A lysine on one strand of this target, a DUF2507 domain-containing protein from Bacillaceae, sits between two kinds of chemistry. In the starting complex with a 66-residue minibinder, a binder leucine rests against it while a binder aspartate pairs with its charge. All structures and binding effects here are computed predictions, not laboratory measurements.

Target sequence: MKQPPLEKQYQTFESITLSAFSAELLRHSLLPELLGKDAAALLYWAGKQLARRYPLPDLEAITAFFERAGWGTLSAGEERKDELHIELSGPIISARLSLYDSCTFQLEAGFLAQQIEQQKRFVTEAIELPPKQTGKARILVKWDRKQTID

Starting binder: MGLARLFNANQPYNPDDPRFAEQVAALIRRHRAEGHEVRASDVLTVLMYGYDVSKEEAEDIVRRGQ

Folding the sequences together gives this model.
Amino acid sequence: MKQPPLEKQYQTFESITLSAFSAELLRHSLLPELLGKDAAALLYWAGKQLARRYPLPDLEAITAFFERAGWGTLSAGEERKDELHIELSGPIISARLSLYDSCTFQLEAGFLAQQIEQQKRFVTEAIELPPKQTGKARILVKWDRKQTID
Amino acid sequence: MGLARLFNANQPYNPDDPRFAEQVAALIRRHRAEGHEVRASDVLTVLMYGYDVSKEEAEDIVRRGQ
């Protein structure tokens, strides 16, 4: 399915507000039921597909995408040789972590992995980590400098 | 690279479970038996940075998973 350019989508929707419940109804209540027992792996893969659809040039653009998509506030630590430490925060993140018994950020992880892979041209993966602070989520992004993407 | 396959499929891990070390080691062994490779340094990073496992225990887990 052909999608309009990302910037046009940003412009079209910036003046329209929906409740967080509308997004959570699809994200937490519907999608896991449709995807079944493999939901986490499928969401990770879906995040990669979304990143292929909307390639972004740098971390600043990824951060902006997270804000516009309602995926939380993304902050990154100092980039290391083969890894980047990501923290997700903000009201939607803390609300989801507080409300649900199990809450996954596999969609975000897959999106991050694919975006970084496209930007750096090394095979890249992203791992959800247990939280260190209440109300914040952590994702470890790691790439393999020996496995290039041409 | 199978780091995401290894760790994301079993979330959340409970590092306070007294069987945690053997659970992770068994998972590493099963992952390798299925023909997937994962770098030891990546596993150490996840255990130490992600799960606050001591360096000594993380190294022991990796050895037990070989």
């Amino acid at each position: 399915m052909k999608q309009p350019p990302l910037e046009k989508q940003y412009q079209t929707f910036e003046s329209i507000t929906l409740s967080a419940f509308s997004a959570e109804l699809l994200r937490h209540s519907l999608l896991p039921e449709l995807l079944g027992k493999d939901a986490a792996a499928l969401l990770y893969w879906a995040g990669k597909q979304l990143a292929r659809r909307y390639p972004l040039p740098d971390l600043e653009a990824i951060t902006a995408f997270f804000e516009r998509a309602g995926w939380g506030t993304l902050s990154a630590g100092e980039e290391r040789k083969d890894e980047l430490h990501i923290e997700l925060s903000g009201p939607i993140i803390s609300a989801r972590l507080s409300l649900y018994d199990s809450c996954t950020f596999q969609l975000e992880a897959g999106f991050l992995a694919q975006q970084i892979e496209q930007q750096k041209r090394f095979v890249t993966e992203a791992i959800e980590l247990p939280p260190k602070q209440t109300g914040k989520a952590r994702i470890l992004v790691k790439w393999d400098r020996k496995q290039t993407i041409d | 690279m199978g780091l995401a396959r290894l760790f994301n499929a079993n979330q959340p891990y409970n590092p306070d479970d007294p069987r945690f070390a053997e659970q992770v080691a068994a998972l590493i062994r099963r992952h390798r038996a299925e023909g997937h490779e994962v770098r030891a340094s990546d596993v150490l990073t996840v255990l130490m940075y992600g799960y606050d496992v001591s360096k000594e225990e993380a190294e022991d887990i990796v050895r037990r998973g070989q």

That lysine is the target's K142, and its binder partners are L3 and D42. The binder's N-terminus and first helix lie along the target strand running from E125 to E128, while its third helix reaches H85, L129, P130 and R138. Each variant makes one replacement in the working design, meaning the best binder so far.

## Q11E

Once Q11E is introduced, the binder is predicted to be neither tighter nor weaker. Position 11 is in a binder loop, and neither glutamine nor glutamate holds a steady contact with the target, so the added charge has no obvious partner. Elsewhere, binder N10 gains a hydrogen bond to the backbone of target A40 and binder V46 meets target I127, with no clear benefit. Q11 stays.

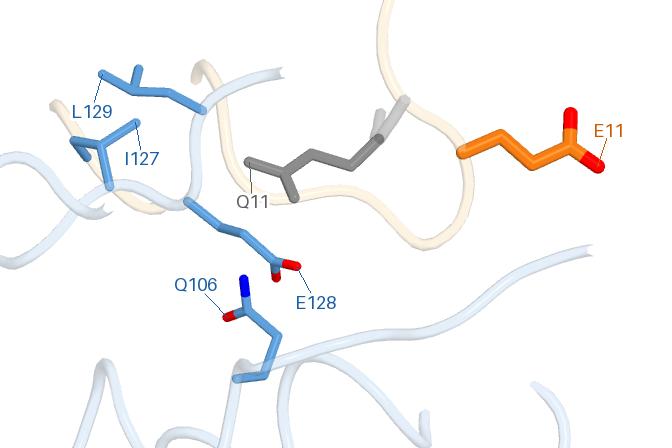
Q11E near target Q106, I127, E128 and L129, with the old side chain in gray, the new one in orange and target residues in blue. Throughout, dashed lines are the polar contacts of just the one model drawn; the text counts only contacts that most of the models share.

## L3P

Think of L3P as a large downgrade to predicted binding. In the binder's first helix, L3 lies against target I127 and K142 and makes a backbone hydrogen bond to E125. With proline, the binder has no reliable placement on the target. Proline lacks both a backbone NH and leucine's reach, so it probably compromises the bond and the packing together.

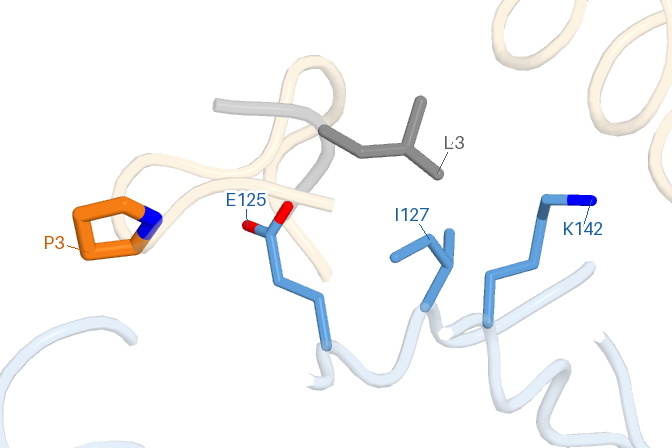
L3P overlaid on the working design's pose, with target E125, I127 and K142.

## N8K

The computed effect of N8K on binding is strongly detrimental. N8, also in the first helix, hydrogen-bonds to target Q106 and to the backbone of A126 and E128. Asparagine's short amide can both donate and accept hydrogen bonds, which suits an exposed strand edge. Lysine is longer and can only donate, a likely reason why no convincing complex emerges.

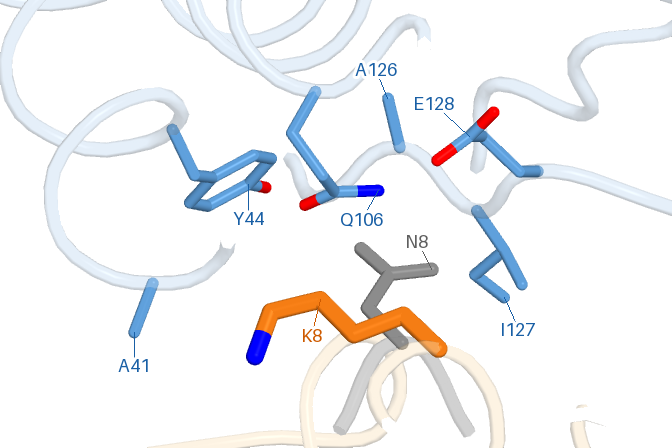
N8K with target Y44, Q106, A126, I127 and E128.

## N14A

For the N14A variant, the modelled interface binds better. Neither side chain at this binder loop position keeps up a contact with the target. Binder V46 gains packing against target I127, but that also happened with Q11E to no clear effect, so the contacts don't explain the gain. N14A goes into the working design.

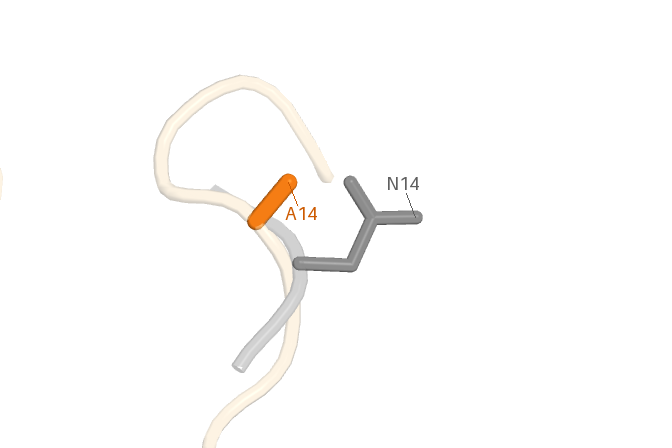
N14A, with no target residue close enough to be drawn.

## E37R

The model suggests that E37R leaves affinity about where it was. This reverses a charge in a binder loop, but neither glutamate nor arginine engages the target steadily. Binder M1 loses its contact with target W143, apparently at little cost. The working design keeps E37.

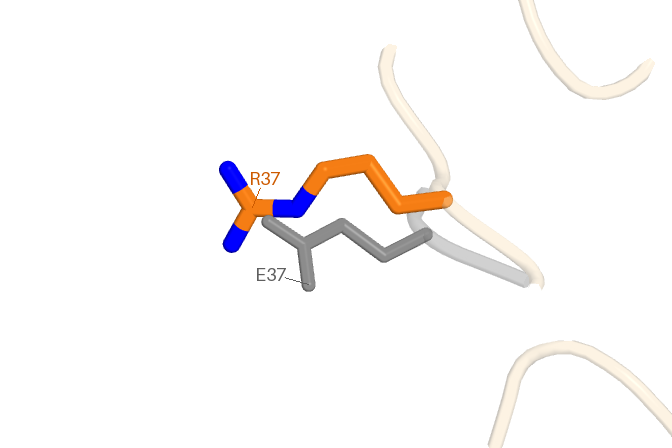
E37R, with no target residue within drawing range.

## Y49E

With Y49E in place, the binder is expected to bind more weakly. Y49, in the third helix, rests against target H85 and L129, hydrogen-bonds to H85, and makes a backbone hydrogen bond to R138. Glutamate gives all this up for a salt bridge with target R80, and brings its charge close to the like-charged E83. The new ion pair seems a poor trade for the ring, and Y49 stays.

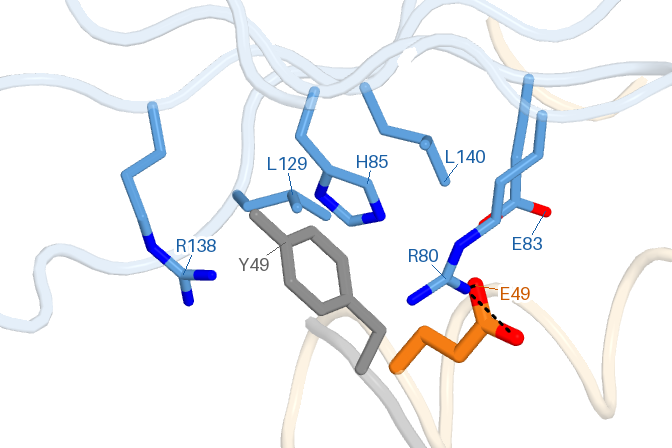
Y49E with target R80, E83, H85, L129 and R138.

## A4Y

A4Y counts as a downgrade to predicted binding. Binder A4 fits against target Y44 and E125. Tyrosine keeps the Y44 contact and the backbone hydrogen bond to E125, but no longer packs against E125.

The neighbors shift too: binder G2 loses its backbone hydrogen bond to E125, N8 trades packing on target Q106 for I127, and V46 comes away from I127. The ring probably takes up more room than the first helix can spare, so alanine is retained.

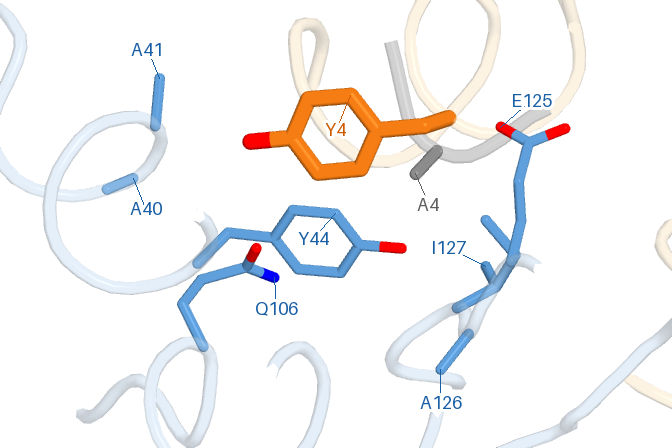
A4Y with target Y44, Q106, E125, A126 and I127.

## D42E

The predicted effect of D42E is a severe loss of binding. From the third helix, binder D42 lies against target K142 and forms a salt bridge with it, despite the acidic D82 nearby. Glutamate keeps the charge and adds just one methylene, yet the binder no longer docks with any certainty. Reach appears to matter here, perhaps because a longer side chain overshoots the lysine or approaches the target's acids.

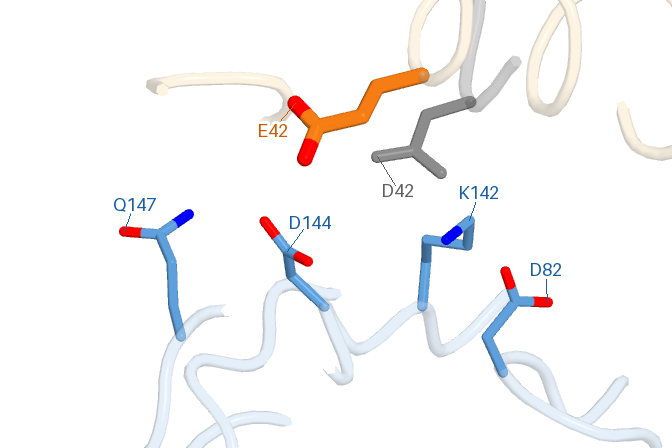
D42E with target D82, K142, D144 and Q147.

## N8E

In the N8E variant, the interface is computed to bind far worse. No dependable pose remains to replace N8's hydrogen bonds with target Q106, A126 and E128. Glutamate can accept hydrogen bonds but cannot donate them. Since lysine also fares badly, the sign of the charge is unlikely to be the issue, and the site seems to need a short, neutral amide.

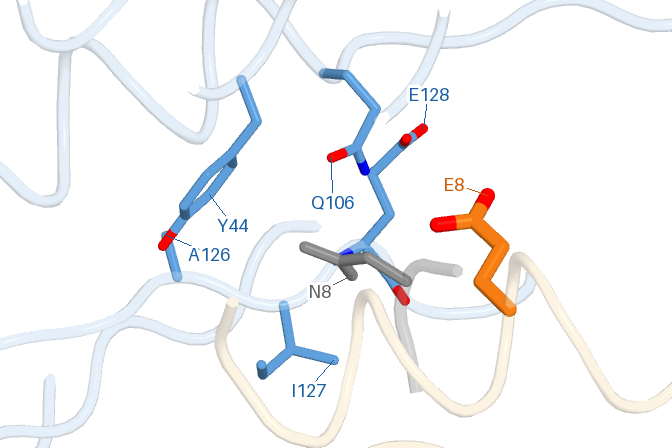
N8E overlaid on the working design's pose, with target Q106, A126, I127 and E128.

## Y49L

The prediction for Y49L puts affinity much lower than before. Leucine still touches target H85, but the hydrogen bonds to H85 and R138 disappear, as does the packing against L129. Binder V46 also loses contact with target I127. Leucine costs more than glutamate did, which suggests that hydrophobicity alone is not enough and that tyrosine's length and polar tip both count.

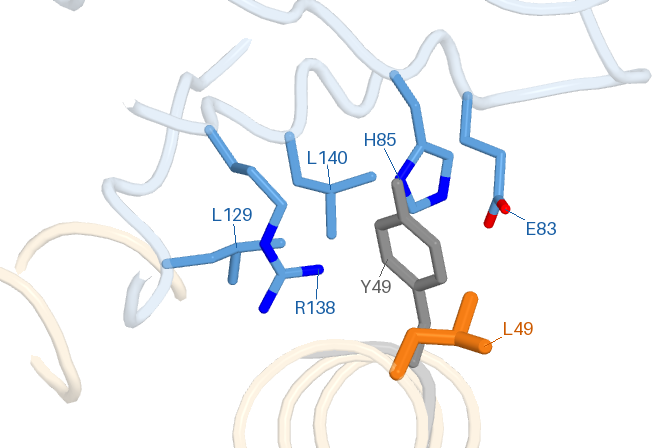
Y49L with target E83, H85, L129, R138 and L140.

## F7V

Once F7V is introduced, the modelled binder becomes much weaker. In the working design, F7 extends from the first helix to target I127, adding nonpolar packing beside that of binder L3. With valine, the binder's position on the target becomes uncertain. Valine is probably too short to cover the isoleucine, and its branched shape is also less suited to a helix.

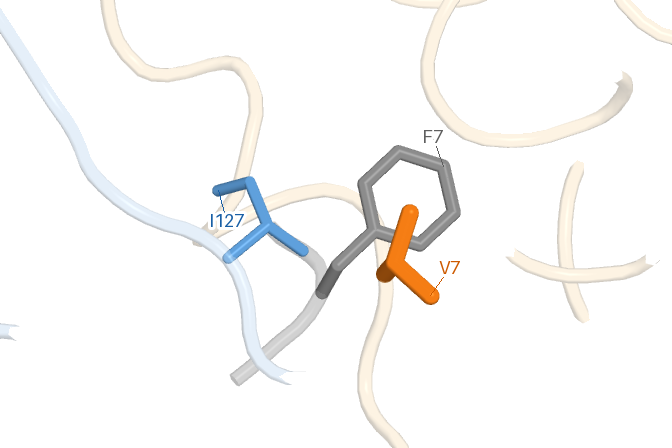
F7V overlaid on the working design's pose, with target I127.

## G50F

Think of G50F as a major downgrade to expected binding. G50, in the binder's third helix, makes a backbone hydrogen bond to target R138. Having no side chain lets glycine come very close to a partner. Phenylalanine yields no trustworthy complex, plausibly because its ring needs space where the two proteins approach each other.

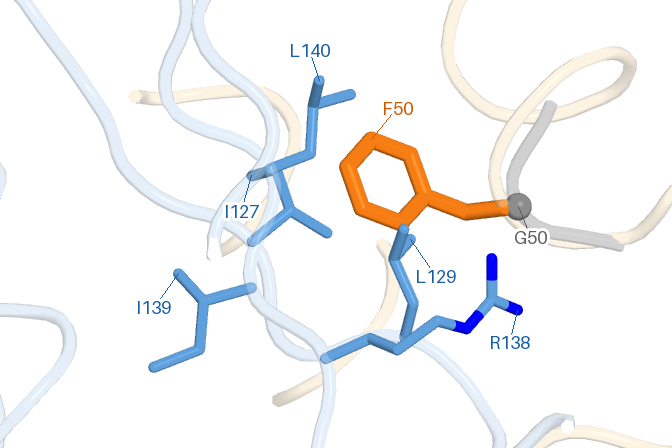
G50F overlaid on the working design's pose, with target I127, L129, R138 and L140.

## P12L

The modelled effect of P12L on binding is favorable. Position 12 shares a binder loop with A14, and neither proline nor leucine has a lasting contact with the target. Removing proline's backbone constraint might let the loop settle differently, but no change in contacts accounts for the result. P12L joins N14A in the working design.

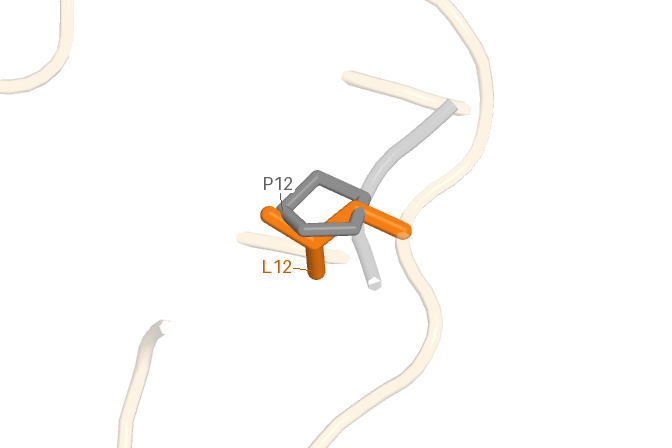
P12L, with no target residue near enough to be shown.

## Y49E with P12L present

For Y49E on the updated working design, the interface is predicted to bind worse. Glutamate again pairs with target R80 and sits near E83, and this time it also hydrogen-bonds to H85. It still lacks tyrosine's packing against H85 and L129 and the backbone bond to R138, so reaching the histidine seems insufficient by itself. Y49 is kept.

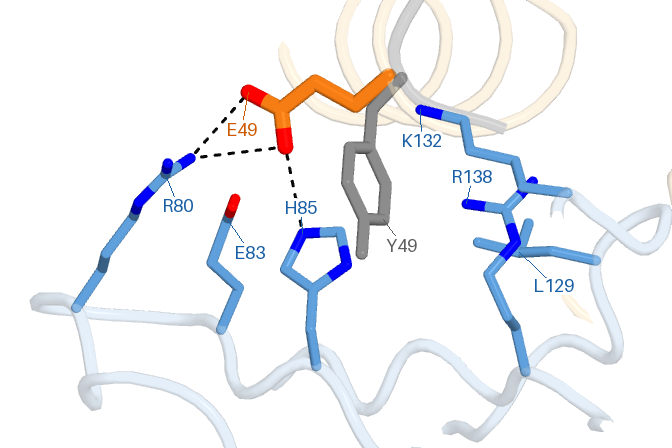
Y49E with target R80, E83, H85, L129, K132 and R138.

## L3H

The model suggests that L3H leaves affinity far below that of the working design. Histidine still contacts target I127 and K142, and binder T45 gains a contact with K142. However, the backbone hydrogen bonds from binder positions 3 and 4 to E125 are lost, A4 leaves target Y44, and F7 leaves I127.

The flat, polar ring appears to unseat the first helix. As with proline, the likely lesson is that position 3 must pack well while letting the backbone meet E125.

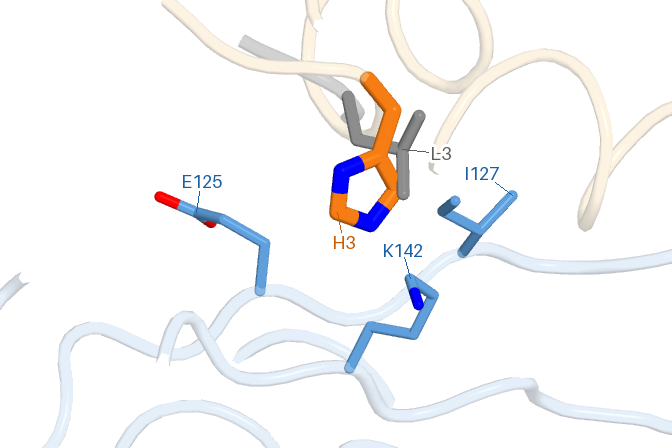
L3H with target E125, I127 and K142.

## G50Y

With G50Y introduced, the binder is predicted to be far weaker. Tyrosine keeps the backbone hydrogen bond to target R138, adds one to E83, and lies against E83, H85, L129 and L140.

That looks generous, but binder Y49 loses both its packing and its hydrogen bond with H85, and binder R39 stops packing against target D144. The new ring apparently displaces its neighbor. Taken with G50F, this suggests there is no room for an aromatic side chain without disturbing the fit.

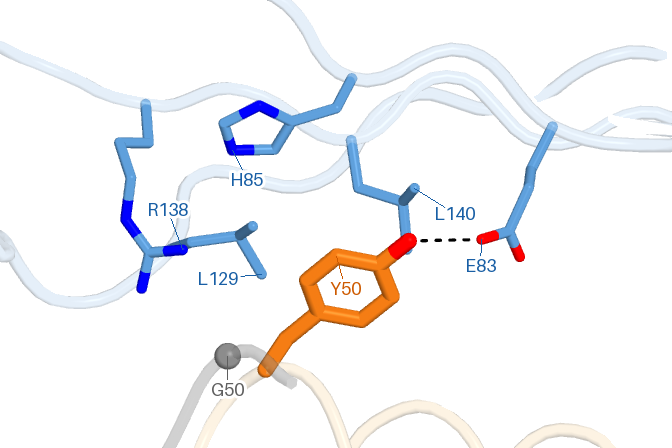
G50Y with target E83, H85, L129, R138 and L140.

## Y51E

Y51E amounts to a steep downgrade to computed binding. Y51, in the binder's third helix, rests on target P130, and aromatic faces generally pair well with proline rings. With glutamate, no well-defined complex is found. It offers no comparable surface, and its charge may also sit badly near target E128.

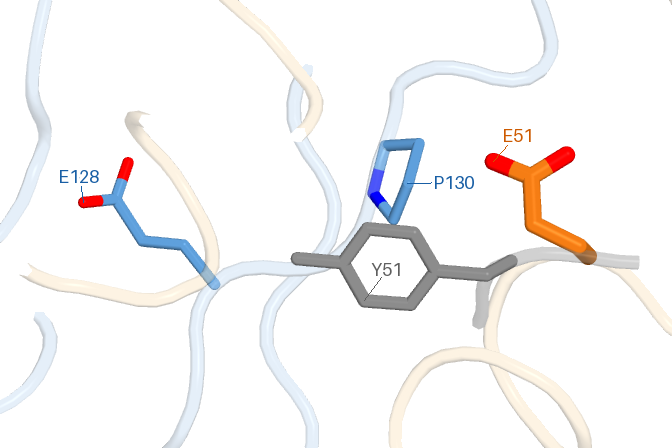
Y51E with target E128 and P130.

## What this target wants from a binder

The best design is P12L/N14A, with a confidently modelled interface and predicted binding far better than at the start. Both replacements lie in a loop with no steady target contact at those positions, so their benefit is presumably indirect.

Final binder: MGLARLFNANQLYAPDDPRFAEQVAALIRRHRAEGHEVRASDVLTVLMYGYDVSKEEAEDIVRRGQ

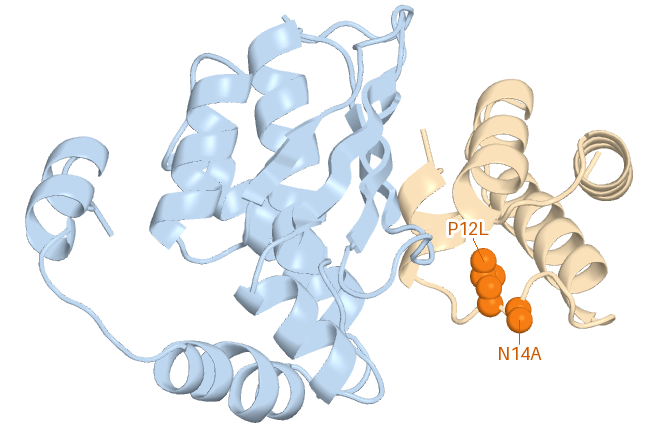
The whole final complex, with the target in pale blue, the binder in pale orange and the side chains changed from the start as orange spheres.

Along the target's E125 to E128 strand, the predictions favor a closely seated first helix, with the backbone of binder positions 2 to 4 hydrogen-bonded to E125. The side chains that suit it are leucine at 3 against I127 and K142, a small alanine at 4 against Y44, phenylalanine at 7 over I127, and asparagine at 8 for the strand's backbone.

In the third helix, they favor a short aspartate at 42 for target K142, tyrosine at 49 for H85 and L129, glycine at 50 beside R138, and an aromatic ring at 51 for P130. Binder R39 also forms salt bridges with target D82 and D144, and binder D52 with K132, though neither position was varied.

The predictions argue against proline or histidine at 3, bulky rings at 4 or 50, long charged side chains at 8, a longer acid at 42, and giving up the aromatics at 7, 49 or 51. They favor preserving this close fit and looking for gains in the loop after the first helix.